The site on this CZB domain-containing protein from Campylobacter is largely polar, with acids, lysines and amides crowded along helices and a short loop. A binder must displace water from these groups and offer suitable partners in return, while approaching charges of both signs.

Target sequence: MNLKLSGYKAILYDKFENIPDHTSCRFGKWFSSSVKDLLADNKNVIEEVSQHHQNVHNSLLKVMDVVKNEHDIKAGIATLKDVENSSKYGFEILLQAIKAVRK

Starting antibody Fv: VH: QVQLVQSGAEVKKPGASVKVSCKASGYIFTQNYIHWVRQAPGQGLEWMGYIDTGDGSTEYNQKFKDRVTMTRDTSTSTVYMELSSLRSEDTAVYYCARSATSRSSLQYWGQGTLVTVSS VL: DVVMTQSPLSLPVTLGQPASISCRSSQSLLEDDGLSTLHWFQQRPGQSPRRLIYKASFRASGVPDRFSGSGSGTDFTLKISRVEAEDVGVYYCSQTTQSPLTFGGGTKVEIK

The prefixes H: and L: mark the binder's heavy and light chains, and unprefixed residues belong to the target. Numbering is sequential along each chain, not by an antibody scheme. All structures and outcomes are computed predictions, untested by experiment. The starting design is the first lead.

## Trial 1

With H:Q31->E and L:L35->N introduced, predicted affinity falls, and neither edit is kept. In the current lead, H:Q31 rests against N58 and K62 and hydrogen-bonds to the N58 backbone, while L:L35 grazes H71. Glutamate lacks the amide donor for that bond, but the variant cannot be placed reliably, so the cause is uncertain.

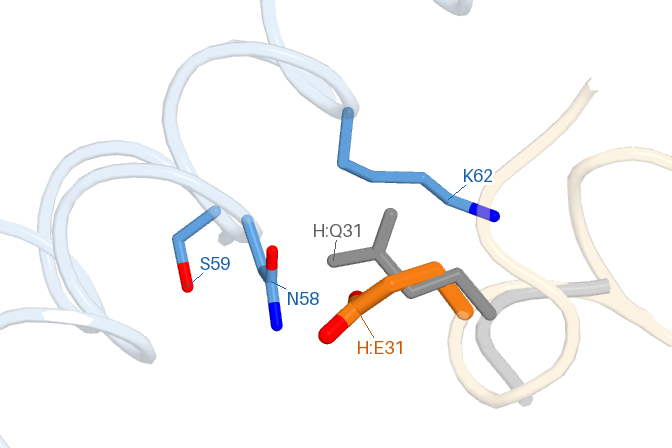
H:Q31->E beside N58, S59 and K62, with the old side chain gray, the new one orange and target residues blue. Throughout, dashed lines are the polar contacts of just the one model drawn; the discussion ignores those that don't recur across predictions.

## Trial 2

Carrying H:N32->Y, H:S102->A and L:K55->R, the binder is predicted to outperform the current lead, and replaces it. H:N32 hydrogen-bonds to K62, whereas tyrosine lies against K62 and D65 and hydrogen-bonds to D65. L:R55 preserves the lysine's bond to the H71 backbone, and H:102 makes no lasting contact either way. The tyrosine is the plausible contributor, although it is not tested alone.

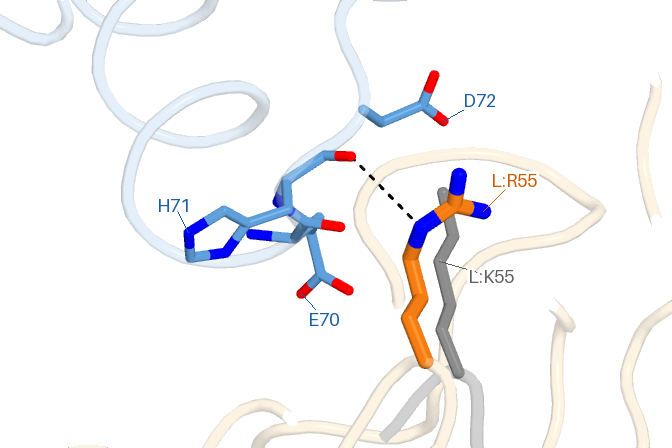
L:K55->R beside E70, H71 and D72.

## Trial 3

With H:I28->T and L:F58->Y, the modelled complex seems about as tightly bound, and the current lead stands. Threonine contacts N58 as isoleucine does, and the tyrosine hydroxyl adds a hydrogen bond to H71 while the ring stays against it. H:Q31 loses its packing with N58, so gain and loss may cancel.

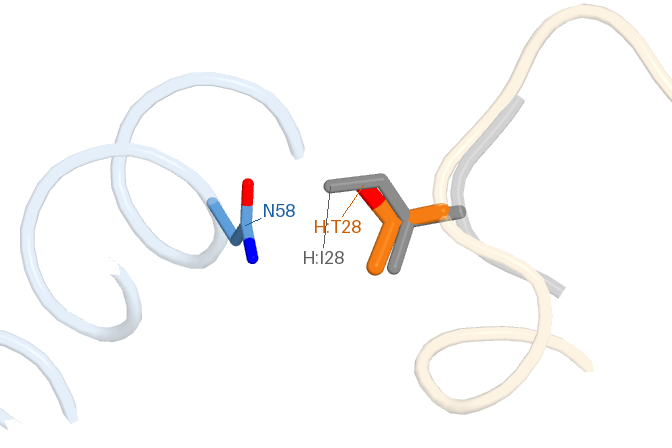
H:I28->T beside N58.

## Trial 4

Following L:L35->F and L:R55->I, the binder is expected to bind far less tightly, and both edits are dropped. No dependable pose emerges. Isoleucine cannot donate the arginine's hydrogen bond to the H71 backbone, and phenylalanine may crowd the same loop.

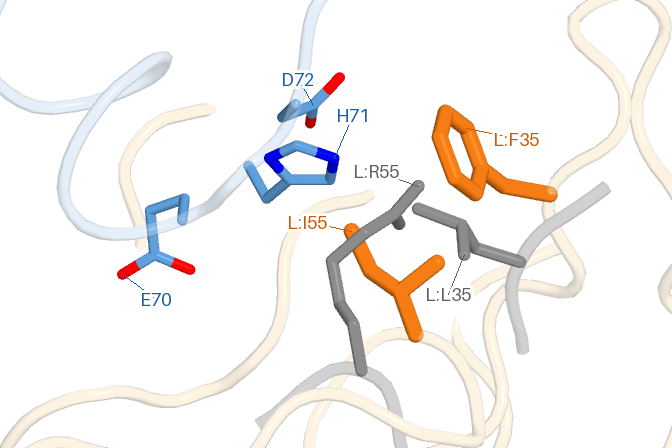
L:R55->I and L:L35->F beside E70, H71 and D72.

## Trial 5

H:R98->K with H:T101->Y leaves the predicted hold looser, and the current lead is unchanged. The H:R98 salt bridge to D65 dwindles to a marginal contact, suggesting that lysine lacks the necessary reach or geometry. H:Y101 settles against A75, which threonine only skims, and H:Q107 gains a bond to E70, but H:Y32 loses its packing with K62.

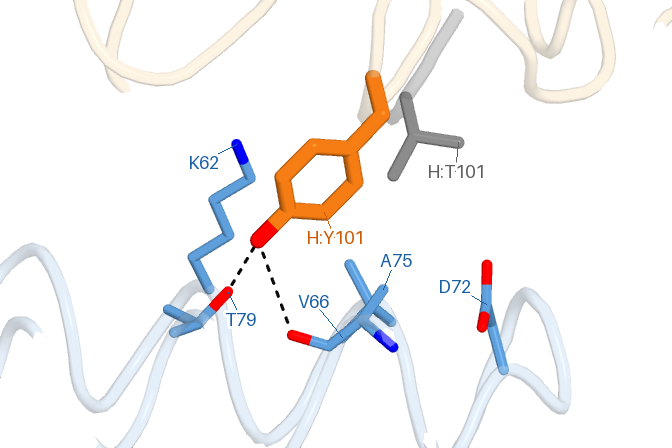
H:T101->Y beside K62, V66, D72, A75 and T79.

## Trial 6

With H:I28->L, H:R98->K and H:S105->R introduced, computed affinity falls, and none is retained. H:L28 adds contact with L61, but H:K98 again fails to hold D65. H:R105, replacing a peripheral serine, forms a salt bridge with E70 and bonds to the N69 backbone, exactly the interactions that L:R51 loses. The new arginine thus appears merely to displace an existing partner.

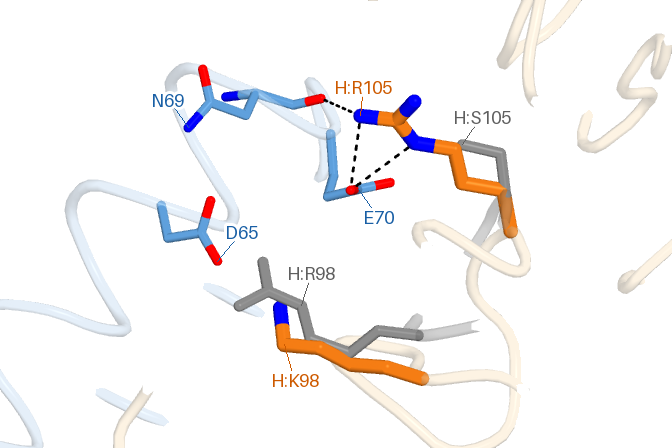
H:S105->R and H:R98->K beside D65, N69 and E70.

## Trial 7

Carrying H:I28->T, H:Y32->K and L:F58->L, the binder is predicted to fall far short of the current lead, which stays. Its placement is unresolved. The edits remove the aromatic rings that meet K62, D65 and H71, and a lysine at H:32, though complementary to D65, could repel K62.

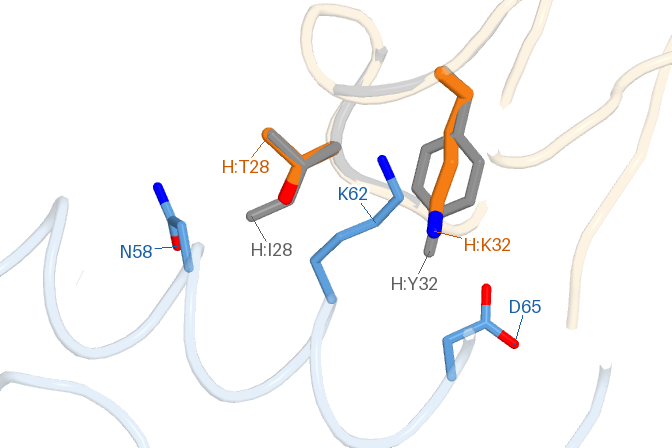
H:Y32->K and H:I28->T beside N58, K62 and D65, with the variant overlaid on the earlier design's pose.

## Trial 8

With H:A100->Y and H:Q107->H, the modelled complex seems more loosely bound, and the pair is discarded. H:Y100 keeps the alanine's backbone bond to K62 and contact with E70, extends over V66, D72 and A75, and hydrogen-bonds to D72. H:H107 turns a faint contact with E70 into a hydrogen bond. These gains do not explain the outcome, though H:Y32 again loses its packing with K62.

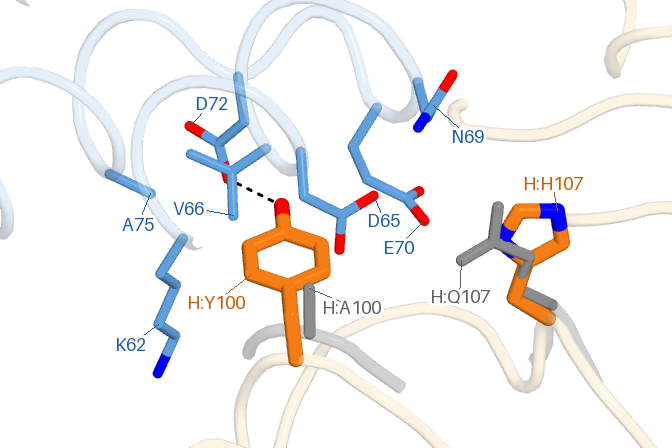
H:A100->Y and H:Q107->H beside K62, D65, V66, N69, E70, D72 and A75.

## Trial 9

Following H:I28->L and H:Y32->R, the binder is expected to bind less tightly, so the current lead remains. Leucine preserves the N58 contact. Arginine lies along K62 and forms a salt bridge with D65, but the backbone bond from H:A100 to K62 disappears. Pairing with the acid may not repay placing a cation beside the lysine.

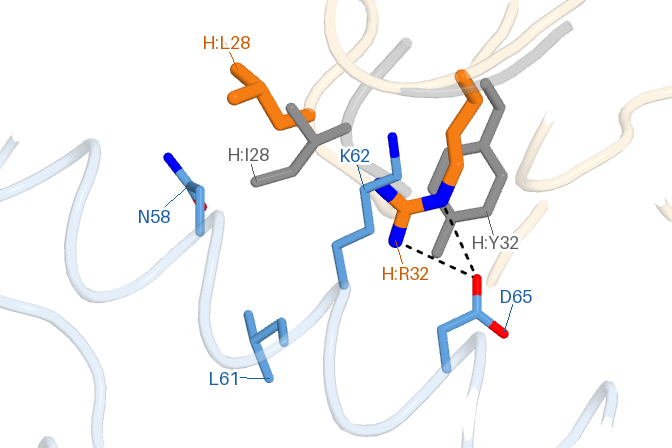
H:Y32->R and H:I28->L beside N58, L61, K62 and D65.

## Trial 10

H:Y32->S with H:S105->G leaves the predicted hold looser, and neither is adopted. Serine makes no persistent target contact, while H:105 stays at the fringe of E70 and H:I28 picks up L61. A hydroxyl on so short a side chain apparently cannot replace the tyrosine at K62 and D65.

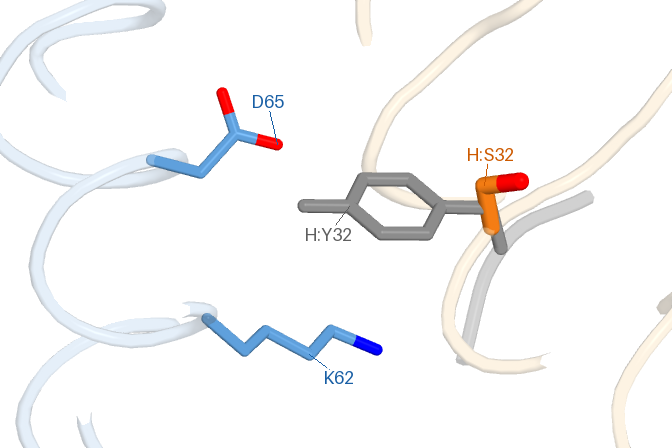
H:Y32->S beside K62 and D65.

## Trial 11

With H:Y32->L and L:F58->L introduced, predicted affinity falls sharply, and both are set aside. The model finds no trustworthy arrangement. Leucine cannot hydrogen-bond to D65 and offers H71 no flat ring, so either edit could be responsible.

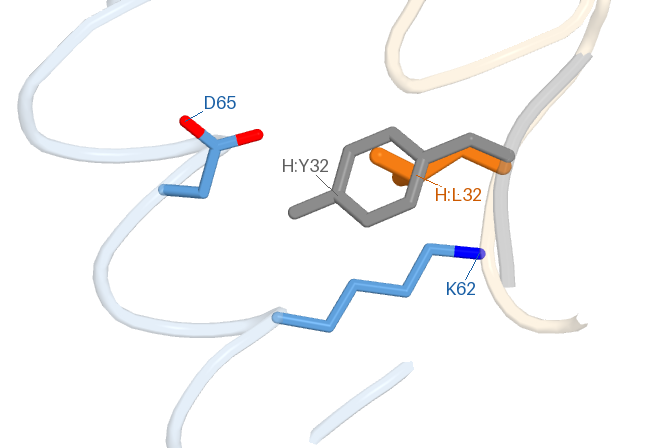
H:Y32->L beside K62 and D65.

## Trial 12

Carrying H:Y32->F and H:S105->M, the binder is predicted to underperform the current lead by a wide margin and is not pursued. Its pose is uncertain. Phenylalanine keeps the ring but lacks the hydroxyl, which suggests that the D65 bond matters, although a bulkier residue near E70 could also interfere.

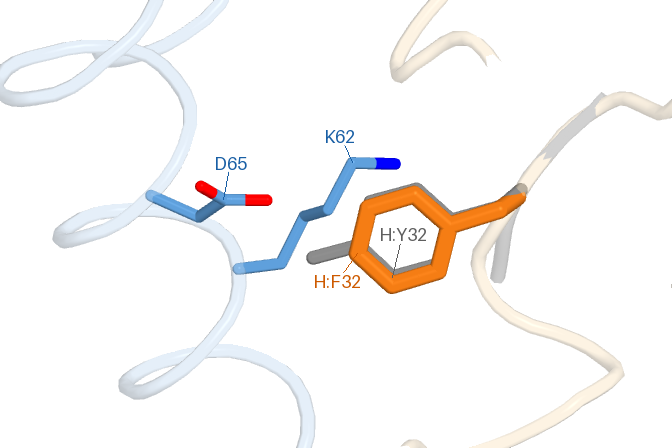
H:Y32->F beside K62 and D65, with the variant superimposed on the earlier design's pose.

## Trial 13

With H:Q31->E, H:Y32->W and H:S104->T, the modelled complex seems far more loosely bound, and the current lead is retained. No reliable contacts can be assigned. Tryptophan is larger than tyrosine and positions its donor differently, but the acid at H:31 and the added methyl near E70 and D72 prevent attribution.

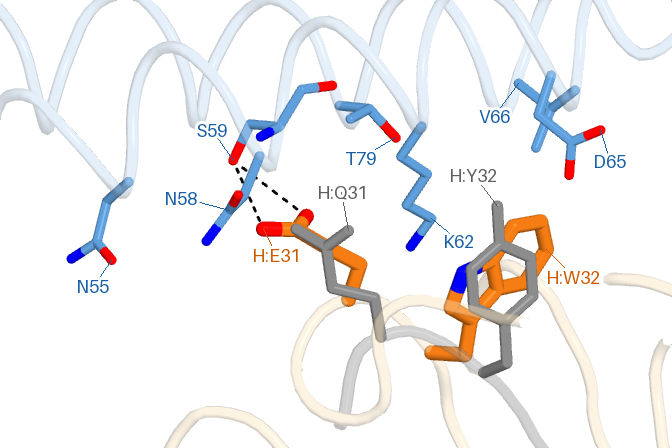
H:Q31->E and H:Y32->W beside N55, N58, S59, K62, D65, V66 and T79.

## Trial 14

Following H:Q107->L and L:F58->Y, the binder is expected to bind more tightly and becomes the current lead. Leucine nestles against N69, which glutamine only brushes. L:Y58 again hydrogen-bonds to H71, and L:R55 now also leans on that histidine. Since the same tyrosine brings no net gain in trial 3, the leucine may matter, but the accompanying edits differ.

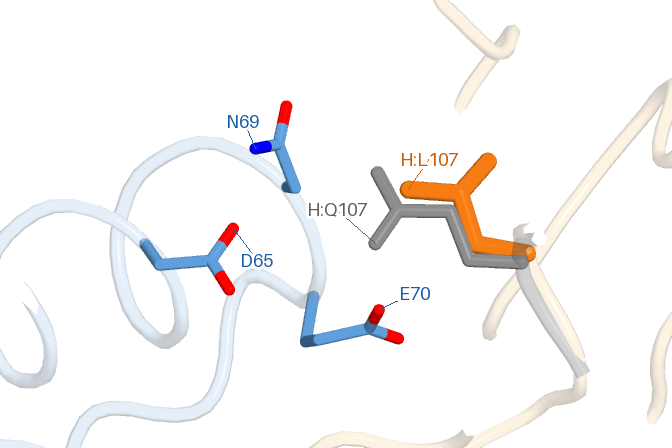
H:Q107->L beside D65, N69 and E70.

## Trial 15

H:I28->A with H:S104->N leaves the predicted hold tighter, and both pass into the current lead. Alanine still touches N58, although H:Q31 loses its bond to that residue's backbone. Asparagine maintains the serine's contact with E70 and adds a hydrogen bond to D72. A neutral donor plausibly suits this acidic pair, but its effect is not isolated.

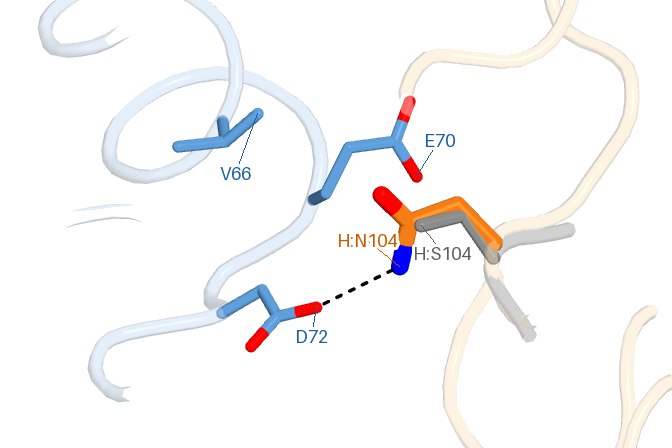
H:S104->N beside V66, E70 and D72.

## Trial 16

With H:S105->V, H:L107->K and L:Y54->E introduced, computed affinity falls steeply, and none is carried forward. L:Y54 covers N69 and E70 and bonds to the K68 backbone, whereas glutamate scarcely reaches this segment. L:R51 loses both N69 and E70, and H:V105 makes no lasting contact. H:K107 trades N69 for a salt bridge with D65, and L:R55 gains one with D72, but these apparently cannot offset the disruption.

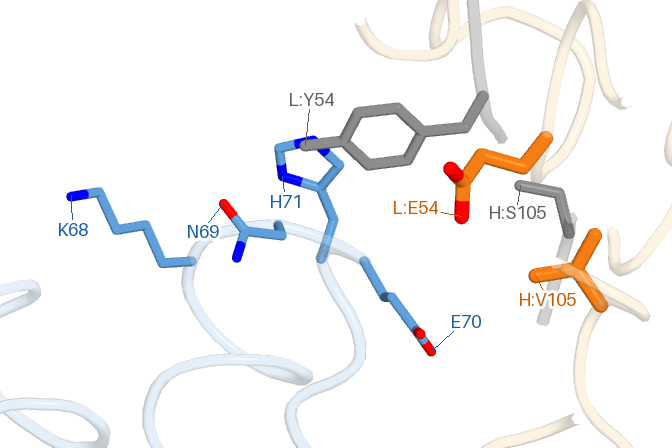
L:Y54->E and H:S105->V beside K68, N69, E70 and H71.

## Trial 17

Carrying H:N104->E and L:R55->H, the binder is predicted to trail the current lead badly, and both edits are rejected. Glutamate gives up the D72 hydrogen bond and brings negative charge close to E70 and D72, probably causing repulsion. Histidine bonds to the E70 backbone in place of the arginine's H71 contacts, and L:Y54 loses its bond to K68.

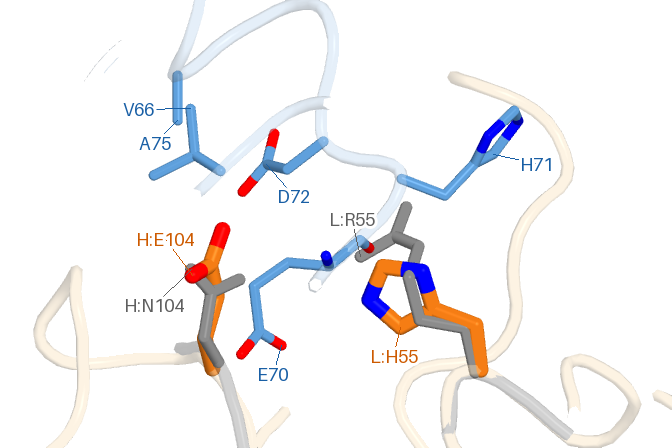
H:N104->E and L:R55->H beside V66, E70, H71, D72 and A75.

## The resulting design

The best design is that of trial 15, combining H:I28->A, H:N32->Y, H:S102->A, H:S104->N, H:Q107->L, L:K55->R and L:F58->Y. It is predicted to bind far better than the start, with moderate confidence in the interface.

Final sequence: VH: QVQLVQSGAEVKKPGASVKVSCKASGYAFTQYYIHWVRQAPGQGLEWMGYIDTGDGSTEYNQKFKDRVTMTRDTSTSTVYMELSSLRSEDTAVYYCARSATARNSLLYWGQGTLVTVSS VL: DVVMTQSPLSLPVTLGQPASISCRSSQSLLEDDGLSTLHWFQQRPGQSPRRLIYRASYRASGVPDRFSGSGSGTDFTLKISRVEAEDVGVYYCSQTTQSPLTFGGGTKVEIK

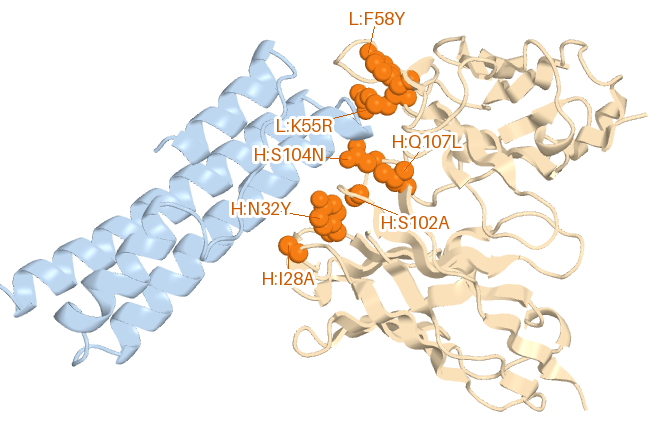
The whole final complex, with the target pale blue, the binder pale orange and side chains that differ from the start as orange spheres.

## What the target wants

Because every trial combines edits, individual preferences are inferences. At K62 and D65, the predictions favor tyrosine at H:32, supplying both a ring and a hydroxyl, and arginine at H:98 for the salt bridge. H:Q31 and H:A100 hold K62 through their backbones, and a small residue at H:28 suffices against N58.

From K68 to K74, they favor L:R51 paired with E70, L:Y54 and H:L107 against N69, and a neutral donor at H:104 for D72. H71 is served by arginine at L:55 and an aromatic ring at L:58, and K74 by the acid L:D32.

They disfavor designs that replace H:Y32, shorten H:R98 to lysine, put acids at H:31, H:104 or L:54, or add a cation that competes with L:R51. Extra contacts that come at the expense of established ones tend to accompany weaker predicted binding.